Antibody Fv variants against ribosomal protein mL49

A surface rich in arginine is chemically demanding, since a binder must offset the charges it covers while also fitting the uncharged groups between them. The site considered here, formed by strands and loops of large ribosomal subunit protein mL49 from Agaricomycetes, poses this problem. All structures and binding outcomes below are predictions, without experimental support.

Target sequence, possibly a single domain: MASPTTASIQPLKQLPYLIRRNANSNLPVYTDIRNAGTRHLLNVRNVEGDIDALARDISSSLFPANTSEATKMRIHTIRSRHLVIQGGRWKNEVMDWLQKRGF

Starting Fv: VH: QVQLQQSGPRLVRPSQTLSLTCAISGDSSKAIIKDDSWIRQSPSRGLEWLGRTYLKSRKRNDYAVSVKSRITVNPDTSRNQFTLQLNSVTPEDTALYYCAREVVIDVDGDLEYHHYWGQGTLVTVSS VL: QSALTQPASVSGSPGQSITISCTGTSSDVEFMLFVNWYQQHPDKAPKVLLYEDNKRPSGVSSRFSGSKSGNTASLTISGLQAEDQADYHCSSDLPFGIEVFGGGTKLTVL

Predicted complex (target, then binder):
Amino acid sequence: MASPTTASIQPLKQLPYLIRRNANSNLPVYTDIRNAGTRHLLNVRNVEGDIDALARDISSSLFPANTSEATKMRIHTIRSRHLVIQGGRWKNEVMDWLQKRGF
Amino acid sequence: QVQLQQSGPRLVRPSQTLSLTCAISGDSSKAIIKDDSWIRQSPSRGLEWLGRTYLKSRKRNDYAVSVKSRITVNPDTSRNQFTLQLNSVTPEDTALYYCAREVVIDVDGDLEYHHYWGQGTLVTVSS
Amino acid sequence: QSALTQPASVSGSPGQSITISCTGTSSDVEFMLFVNWYQQHPDKAPKVLLYEDNKRPSGVSSRFSGSKSGNTASLTISGLQAEDQADYHCSSDLPFGIEVFGGGTKLTVL
Repeated sequence: MASPTTASIQPLKQLPYLIRRNANSNLPVYTDIRNAGTRHLLNVRNVEGDIDALARDISSSLFPANTSEATKMRIHTIRSRHLVIQGGRWKNEVMDWLQKRGF
Repeated sequence: QVQLQQSGPRLVRPSQTLSLTCAISGDSSKAIIKDDSWIRQSPSRGLEWLGRTYLKSRKRNDYAVSVKSRITVNPDTSRNQFTLQLNSVTPEDTALYYCAREVVIDVDGDLEYHHYWGQGTLVTVSS
Repeated sequence: QSALTQPASVSGSPGQSITISCTGTSSDVEFMLFVNWYQQHPDKAPKVLLYEDNKRPSGVSSRFSGSKSGNTASLTISGLQAEDQADYHCSSDLPFGIEVFGGGTKLTVL
């Protein structure tokens, strides 16, 4: 049983999705690097709730619309559980984005 | 104990619609993820995932490219069932068909993953 | 025809360890985010051995372990036993909600 007083701070707002921290109290955001370092995939794992809403919110607000990052970013959802982000080395940006939303 | 019981005809003529039902009993009401799939198996193609429906999210169904134009998976949550409809079948659709349910439940703060398969229904498509 | 390549067969003696590979075969399979492994005895439905690359469901022996590096996943079976003789399948997710299976590997325990 996870203690309500330990690793996770629940979002203050009612978001339609939830991301729980892993056993080490870290956000479940993982880098997967392929093609000898030339292709970077970023995974947000075990999303609960409306993962498509999470994908839309990240797509629209991680970067300003007029940036190269926003035009290069591609987001896929895997089943109802995992979100995959392509296009850049953005682990810190995604983690900061999640933290700002209370995750 | 969770059981997936399949039903439906074993012989279907070419150009007709193959319809199968998967009824589930014994599963937990505490699921936070519940995804239902149909998979088939044949000697020439091995295991082939056909489609998935999502019961705990608003995602639309996903279907394999090879059958996308002919397949529908329909959940019936009131009966804890889901169906496969595959239109315009040919002898290439002859296979052993399985239903499967993937479930994640929250047990006292720990997430448990469960994956259940039906017994299989051999469907022959021939004249 | 399978998007994932597995060896057609492997063999081993009781007590040995064996490894079965599962490799993406096209550019569309360049990431294998979520790999499952299944055991299938004759005339039976597949049974999940591993999910999310290396996690075991309750009741699955610790003799079964998994790993993944890049586009290749591996199932390792240690301490082979006669009942391990079966077909072994991998599956993985692809973009746009697609799931693919490997062609299967027949394990013979000699």

Binder residues are marked HC (heavy chain) or LC (light chain), and unmarked residues belong to the target. Numbering runs sequentially along each chain rather than following an antibody scheme. The starting Fv is the initial running best.

Step 1. LC F31E replaces a CDR-L1 phenylalanine that has no stable contact with the target. The edit leaves predicted binding essentially as it was and is not kept. The glutamate forms a salt bridge with R39, which may only repay the cost of desolvating the charges.

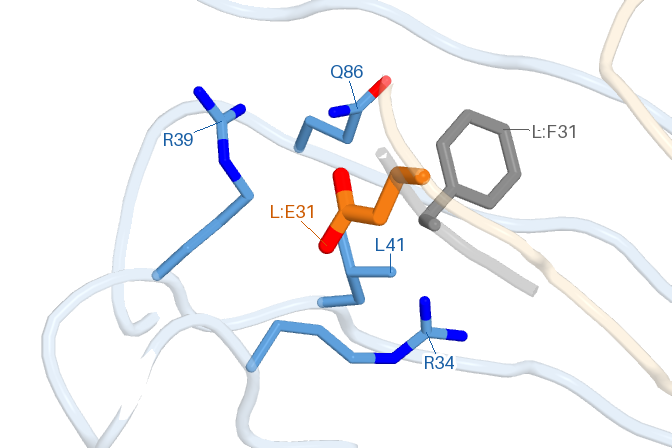
LC F31E near target R34, R39 and L41, with the old binder overlaid on the new pose, the old side chain gray, the new one orange and target residues blue. Each close-up shows one of several predicted models, with close polar atoms joined by dashes; some don't hold up in repeat predictions, and the text doesn't count them.

Step 2. LC L33F enlarges a CDR-L1 leucine resting on I78 and V84. The variant is predicted to bind more strongly than the running best and replaces it. The ring keeps those contacts and also reaches L41 and H76, probably covering this largely nonpolar strand surface more fully.

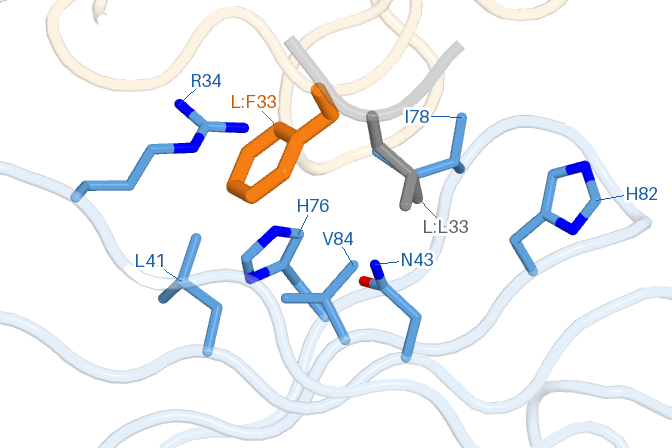
LC L33F with target L41, H76, I78 and V84.

Step 3. LC E52Y changes a CDR-L2 glutamate that forms a salt bridge with R81 and both touches and hydrogen-bonds to H82. The prediction classes the edit as strongly affinity-reducing, and it is dropped. The variant cannot be placed reliably on the target, so lost charge pairing and added bulk are only possible causes.

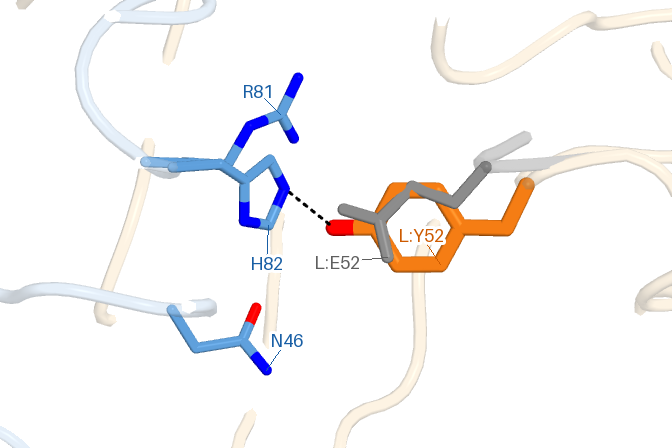
LC E52Y with target N46, R81 and H82.

Step 4. HC R58K exchanges a CDR-H2 arginine that only grazes D50. Applied to this binder, the edit is predicted to be neutral, and arginine stays. Lysine likewise just brushes D50, and contacts gained elsewhere with R34 and H76 bring no evident advantage.

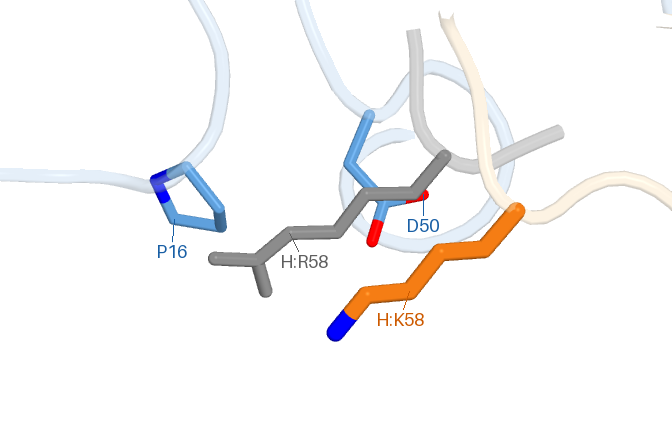
HC R58K with target P16 and D50.

Step 5. LC F33W enlarges the ring lying against L41, H76, I78 and V84. In modelled binding, the variant performs like the running best, which stands. Tryptophan keeps these partners except H76, while CDR-H2 contacts rearrange. The patch appears to tolerate extra bulk without rewarding it.

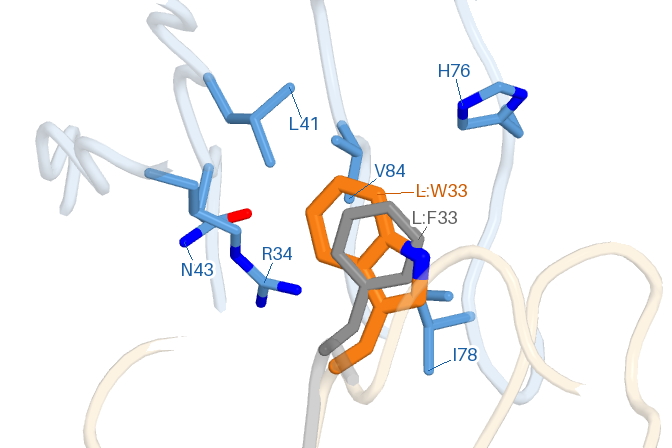
LC F33W with target L41, H76, I78 and V84.

Step 6. HC D106G removes a CDR-H3 aspartate that forms a salt bridge with R20. Computed binding is basically unchanged, and the edit is not retained. Glycine makes no lasting contact, suggesting that this ion pair contributes little.

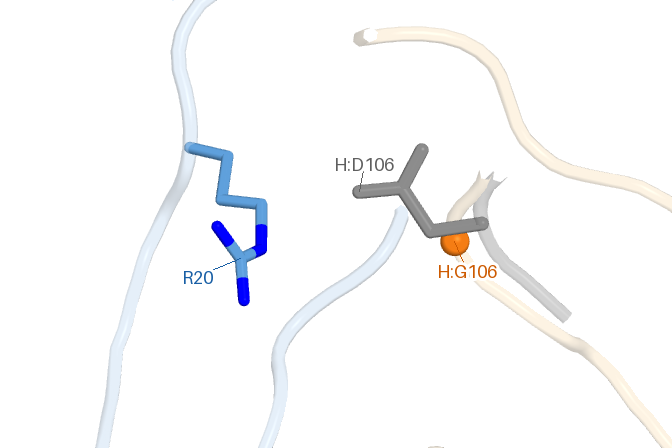
HC D106G with target R20.

Step 7. HC R58G removes the side chain that skims D50. Against the running best, the variant is expected to be an equally good binder, and it is set aside. The marginal contact disappears. With arginine, lysine and glycine faring alike, the position seems peripheral.

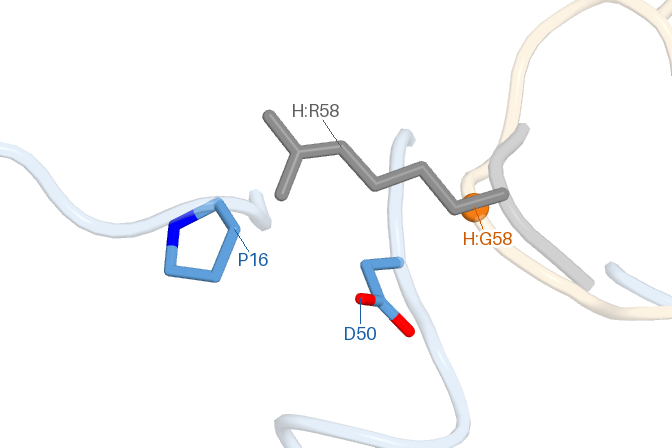
HC R58G with target P16 and D50.

Step 8. LC M32F alters a CDR-L1 residue whose backbone hydrogen-bonds to R34. Its predicted class is affinity-neutral, so methionine remains. The bond persists, and the backbone of LC V29 also engages R34. A main-chain contact plausibly depends little on the side chain.

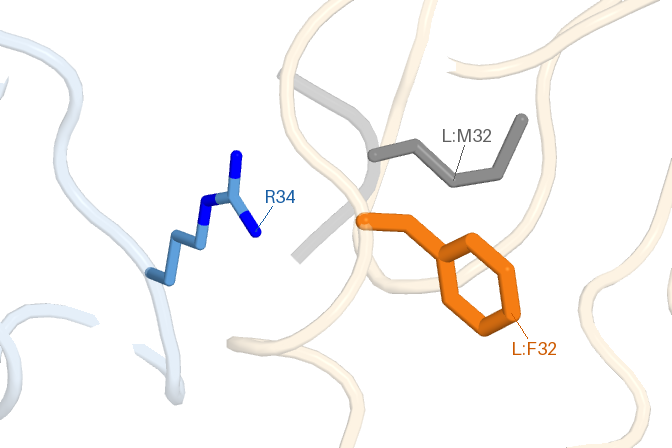
LC M32F with target R34.

Step 9. HC I33F replaces a CDR-H1 isoleucine lying against R81. The edit is predicted to be highly beneficial for binding and joins the running best. Phenylalanine retains R81 and extends across loop residues N46, V47 and E48. Among other adjustments, HC D35 trades a hydrogen bond to S80 for a salt bridge with R81. Broader packing, perhaps aided by this pairing, likely explains the gain.

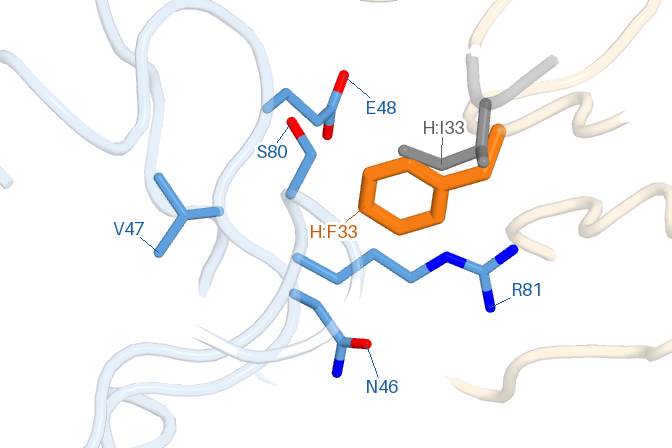
HC I33F with target N46, V47, E48, S80 and R81.

Step 10. HC F33D puts a carboxylate in place of the ring spanning N46, V47, E48 and R81. The variant underperforms the running best in predicted binding and is discarded. Aspartate forms a salt bridge with R81, but the loop packing is lost, the pose shifts and HC I32 leaves E48. An ion pair apparently cannot replace the ring's broad contact.

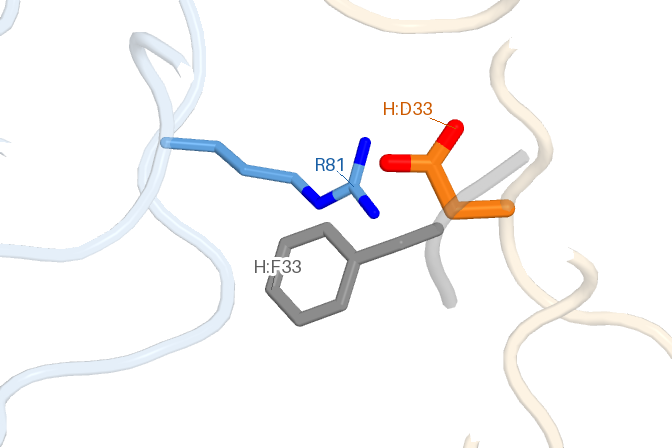
HC F33D with target R81, the old binder overlaid on the new pose.

Step 11. HC Y54L shortens a CDR-H2 side chain that sits against R79 and S80. The edit leaves modelled binding about where it was, and tyrosine stays. Leucine scarcely reaches S80, and HC K59 loses its salt bridge with D52. A new bridge between HC D35 and R79 may compensate.

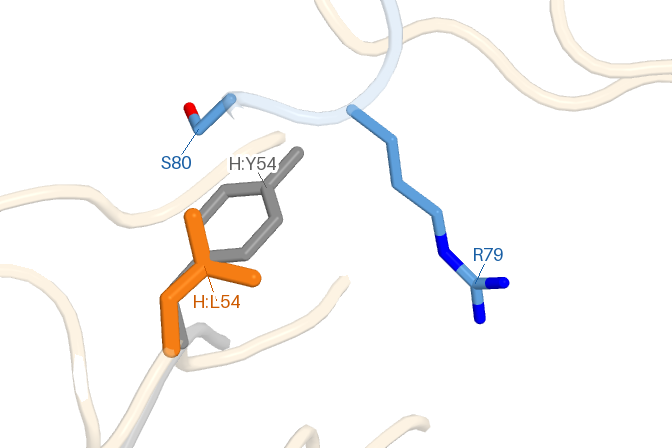
HC Y54L with target R79 and S80.

Step 12. LC G97N adds a side chain to a CDR-L3 glycine in faint contact with T77 and R79. The variant is predicted to be the stronger binder and becomes the running best. Asparagine nestles against T77, R79 and S80, hydrogen-bonding to T77 and S80 and to the backbone of R79 and S80, while its own backbone pairs with that of T77. This network probably outweighs the loss of the salt bridge between LC E30 and R39.

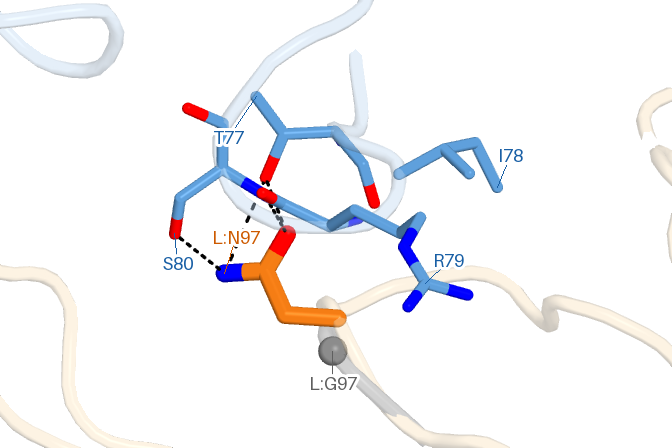
LC G97N with target T77, I78, R79 and S80.

Step 13. HC E102D shortens a CDR-H3 glutamate that forms salt bridges with R79 and R81. The edit is computed to be affinity-neutral and is not adopted. Aspartate still reaches both arginines, suggesting that the exact length matters little.

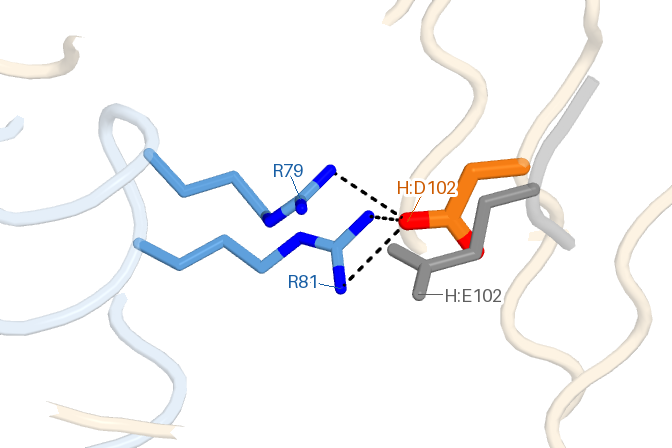
HC E102D with target R79 and R81.

Step 14. LC M32L changes the methionine whose backbone bonds to R34. In this binder, the edit is expected to be neutral for binding and is not kept. The bond survives, as it does with phenylalanine, again implying little side-chain preference. New contacts from LC E30 and LC F31 yield no clear benefit.

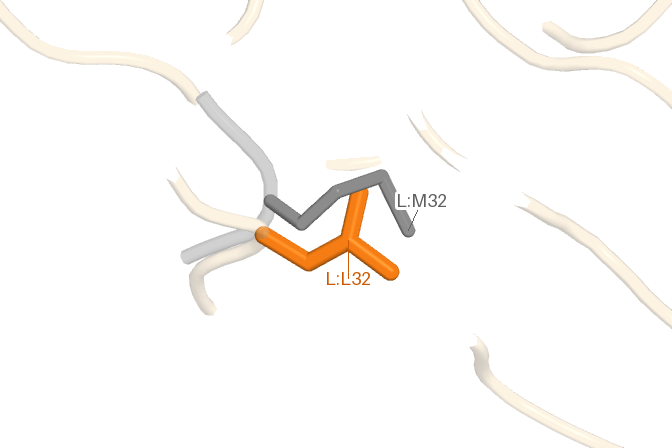
LC M32L, with no target residue near enough to be drawn.

Step 15. HC S57G trims a CDR-H2 serine that rests on G49. The variant matches the running best in predicted binding, and serine is retained. Glycine hardly meets G49, so this small contact seems dispensable.

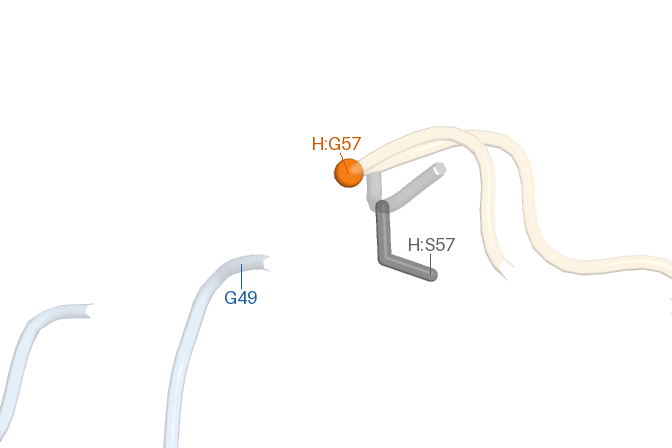
HC S57G with target G49.

Step 16. HC R52H replaces a CDR-H2 arginine that lies against R79 despite their like charges. The edit reduces predicted binding and is rejected. Histidine makes no steady contact with the target. Guanidinium groups can stack when nearby acids offset their charge, so the lost packing may be worth more than the repulsion relieved.

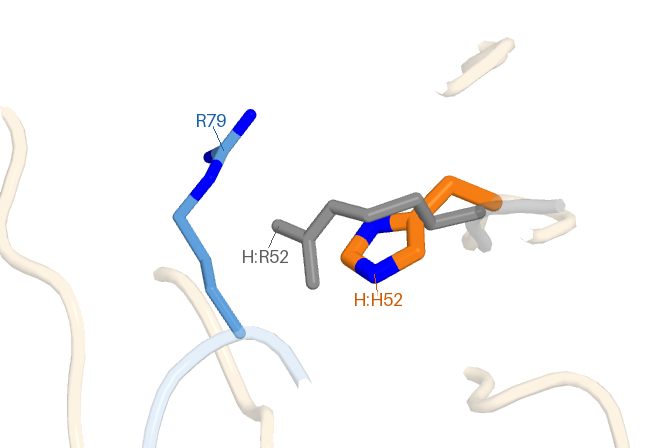
HC R52H with target R79.

Step 17. HC F33R substitutes arginine for the ring covering N46, V47, E48 and R81. Compared with the running best, the variant is predicted to be a much weaker binder and is dropped. Arginine hydrogen-bonds to the backbone of V47, R79 and S80, but gives up the ring's packing on N46 through E48 and brings positive charge against R81. Lost packing and repulsion probably both contribute.

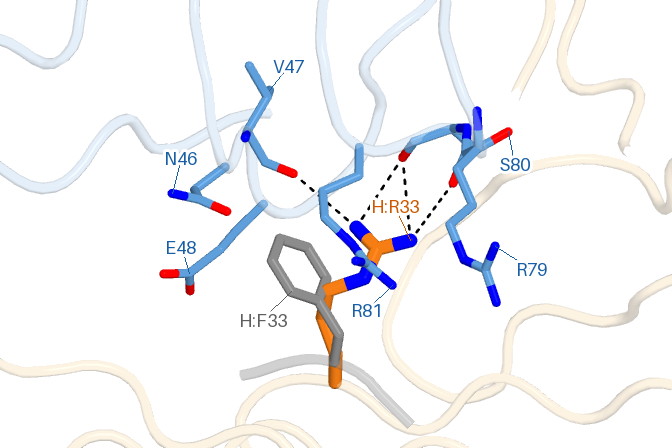
HC F33R with target N46, V47, E48, R79, S80 and R81.

Step 18. HC D35G removes the CDR-H1 aspartate that forms a salt bridge with R81. The predicted classification is strongly affinity-reducing, and aspartate stays. Glycine has no stable contact, and HC F33 loses its hold on N46, V47 and E48, although LC E52 now engages R81 and H82. The aspartate may both balance R81 and help seat the nearby ring.

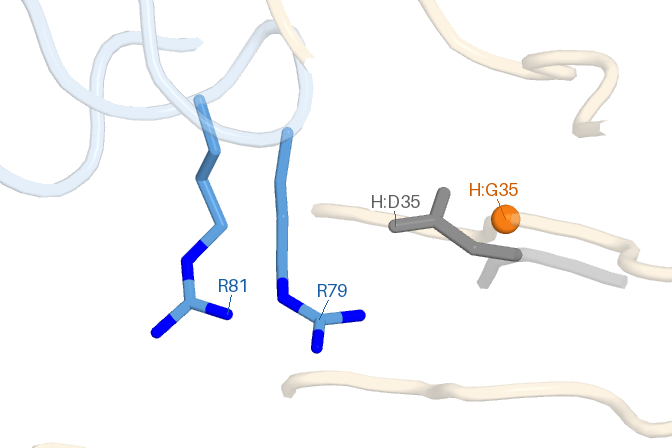
HC D35G with target R79 and R81.

The best design overall is that of step 12, carrying LC L33F, HC I33F and LC G97N. Its interface is modelled with confidence, and its predicted binding is far better than that of the starting Fv.

Final Fv: VH: QVQLQQSGPRLVRPSQTLSLTCAISGDSSKAIFKDDSWIRQSPSRGLEWLGRTYLKSRKRNDYAVSVKSRITVNPDTSRNQFTLQLNSVTPEDTALYYCAREVVIDVDGDLEYHHYWGQGTLVTVSS VL: QSALTQPASVSGSPGQSITISCTGTSSDVEFMFFVNWYQQHPDKAPKVLLYEDNKRPSGVSSRFSGSKSGNTASLTISGLQAEDQADYHCSSDLPFNIEVFGGGTKLTVL

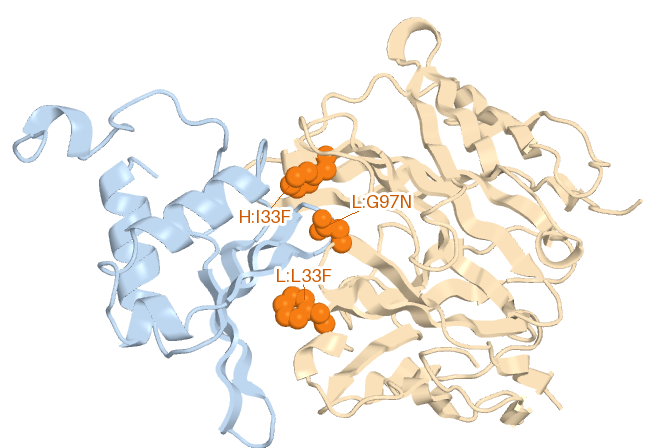
The whole final complex, with the target pale blue, the binder pale orange and side chains that differ from the start as orange spheres.

The predictions favor a binder that surrounds target residues H76 through R81 with close packing, hydrogen bonds and negative charge. At HC 33 they favor phenylalanine, which spans R81 and the loop from N46 to E48. At LC 33 they favor an aromatic ring over I78 and V84, with tryptophan no better than phenylalanine. At LC 97 they favor asparagine over glycine, plausibly because its compact amide can both donate and accept hydrogen bonds around T77, R79 and S80.

Acidic side chains meet the central arginines: HC D35 pairs with R81, either acid at HC 102 pairs with R79 and R81, and LC D93 and LC E99, which are not varied, pair with R79. HC R52 is worth retaining despite its charge. The edits tried at HC 54, 57, 58 and 106 and at LC 31 and 32 matter little, even when they add a salt bridge to R39 or remove one to R20.

The predictions disfavor either charge at HC 33, glycine at HC 35 and histidine at HC 52. Tyrosine at LC 52 is also disfavored, though it is tested only before the heavy-chain edit that is carried forward. Above all, they argue against trading broad aromatic packing beside R81 for polar contacts, or stripping away the acid next to that ring.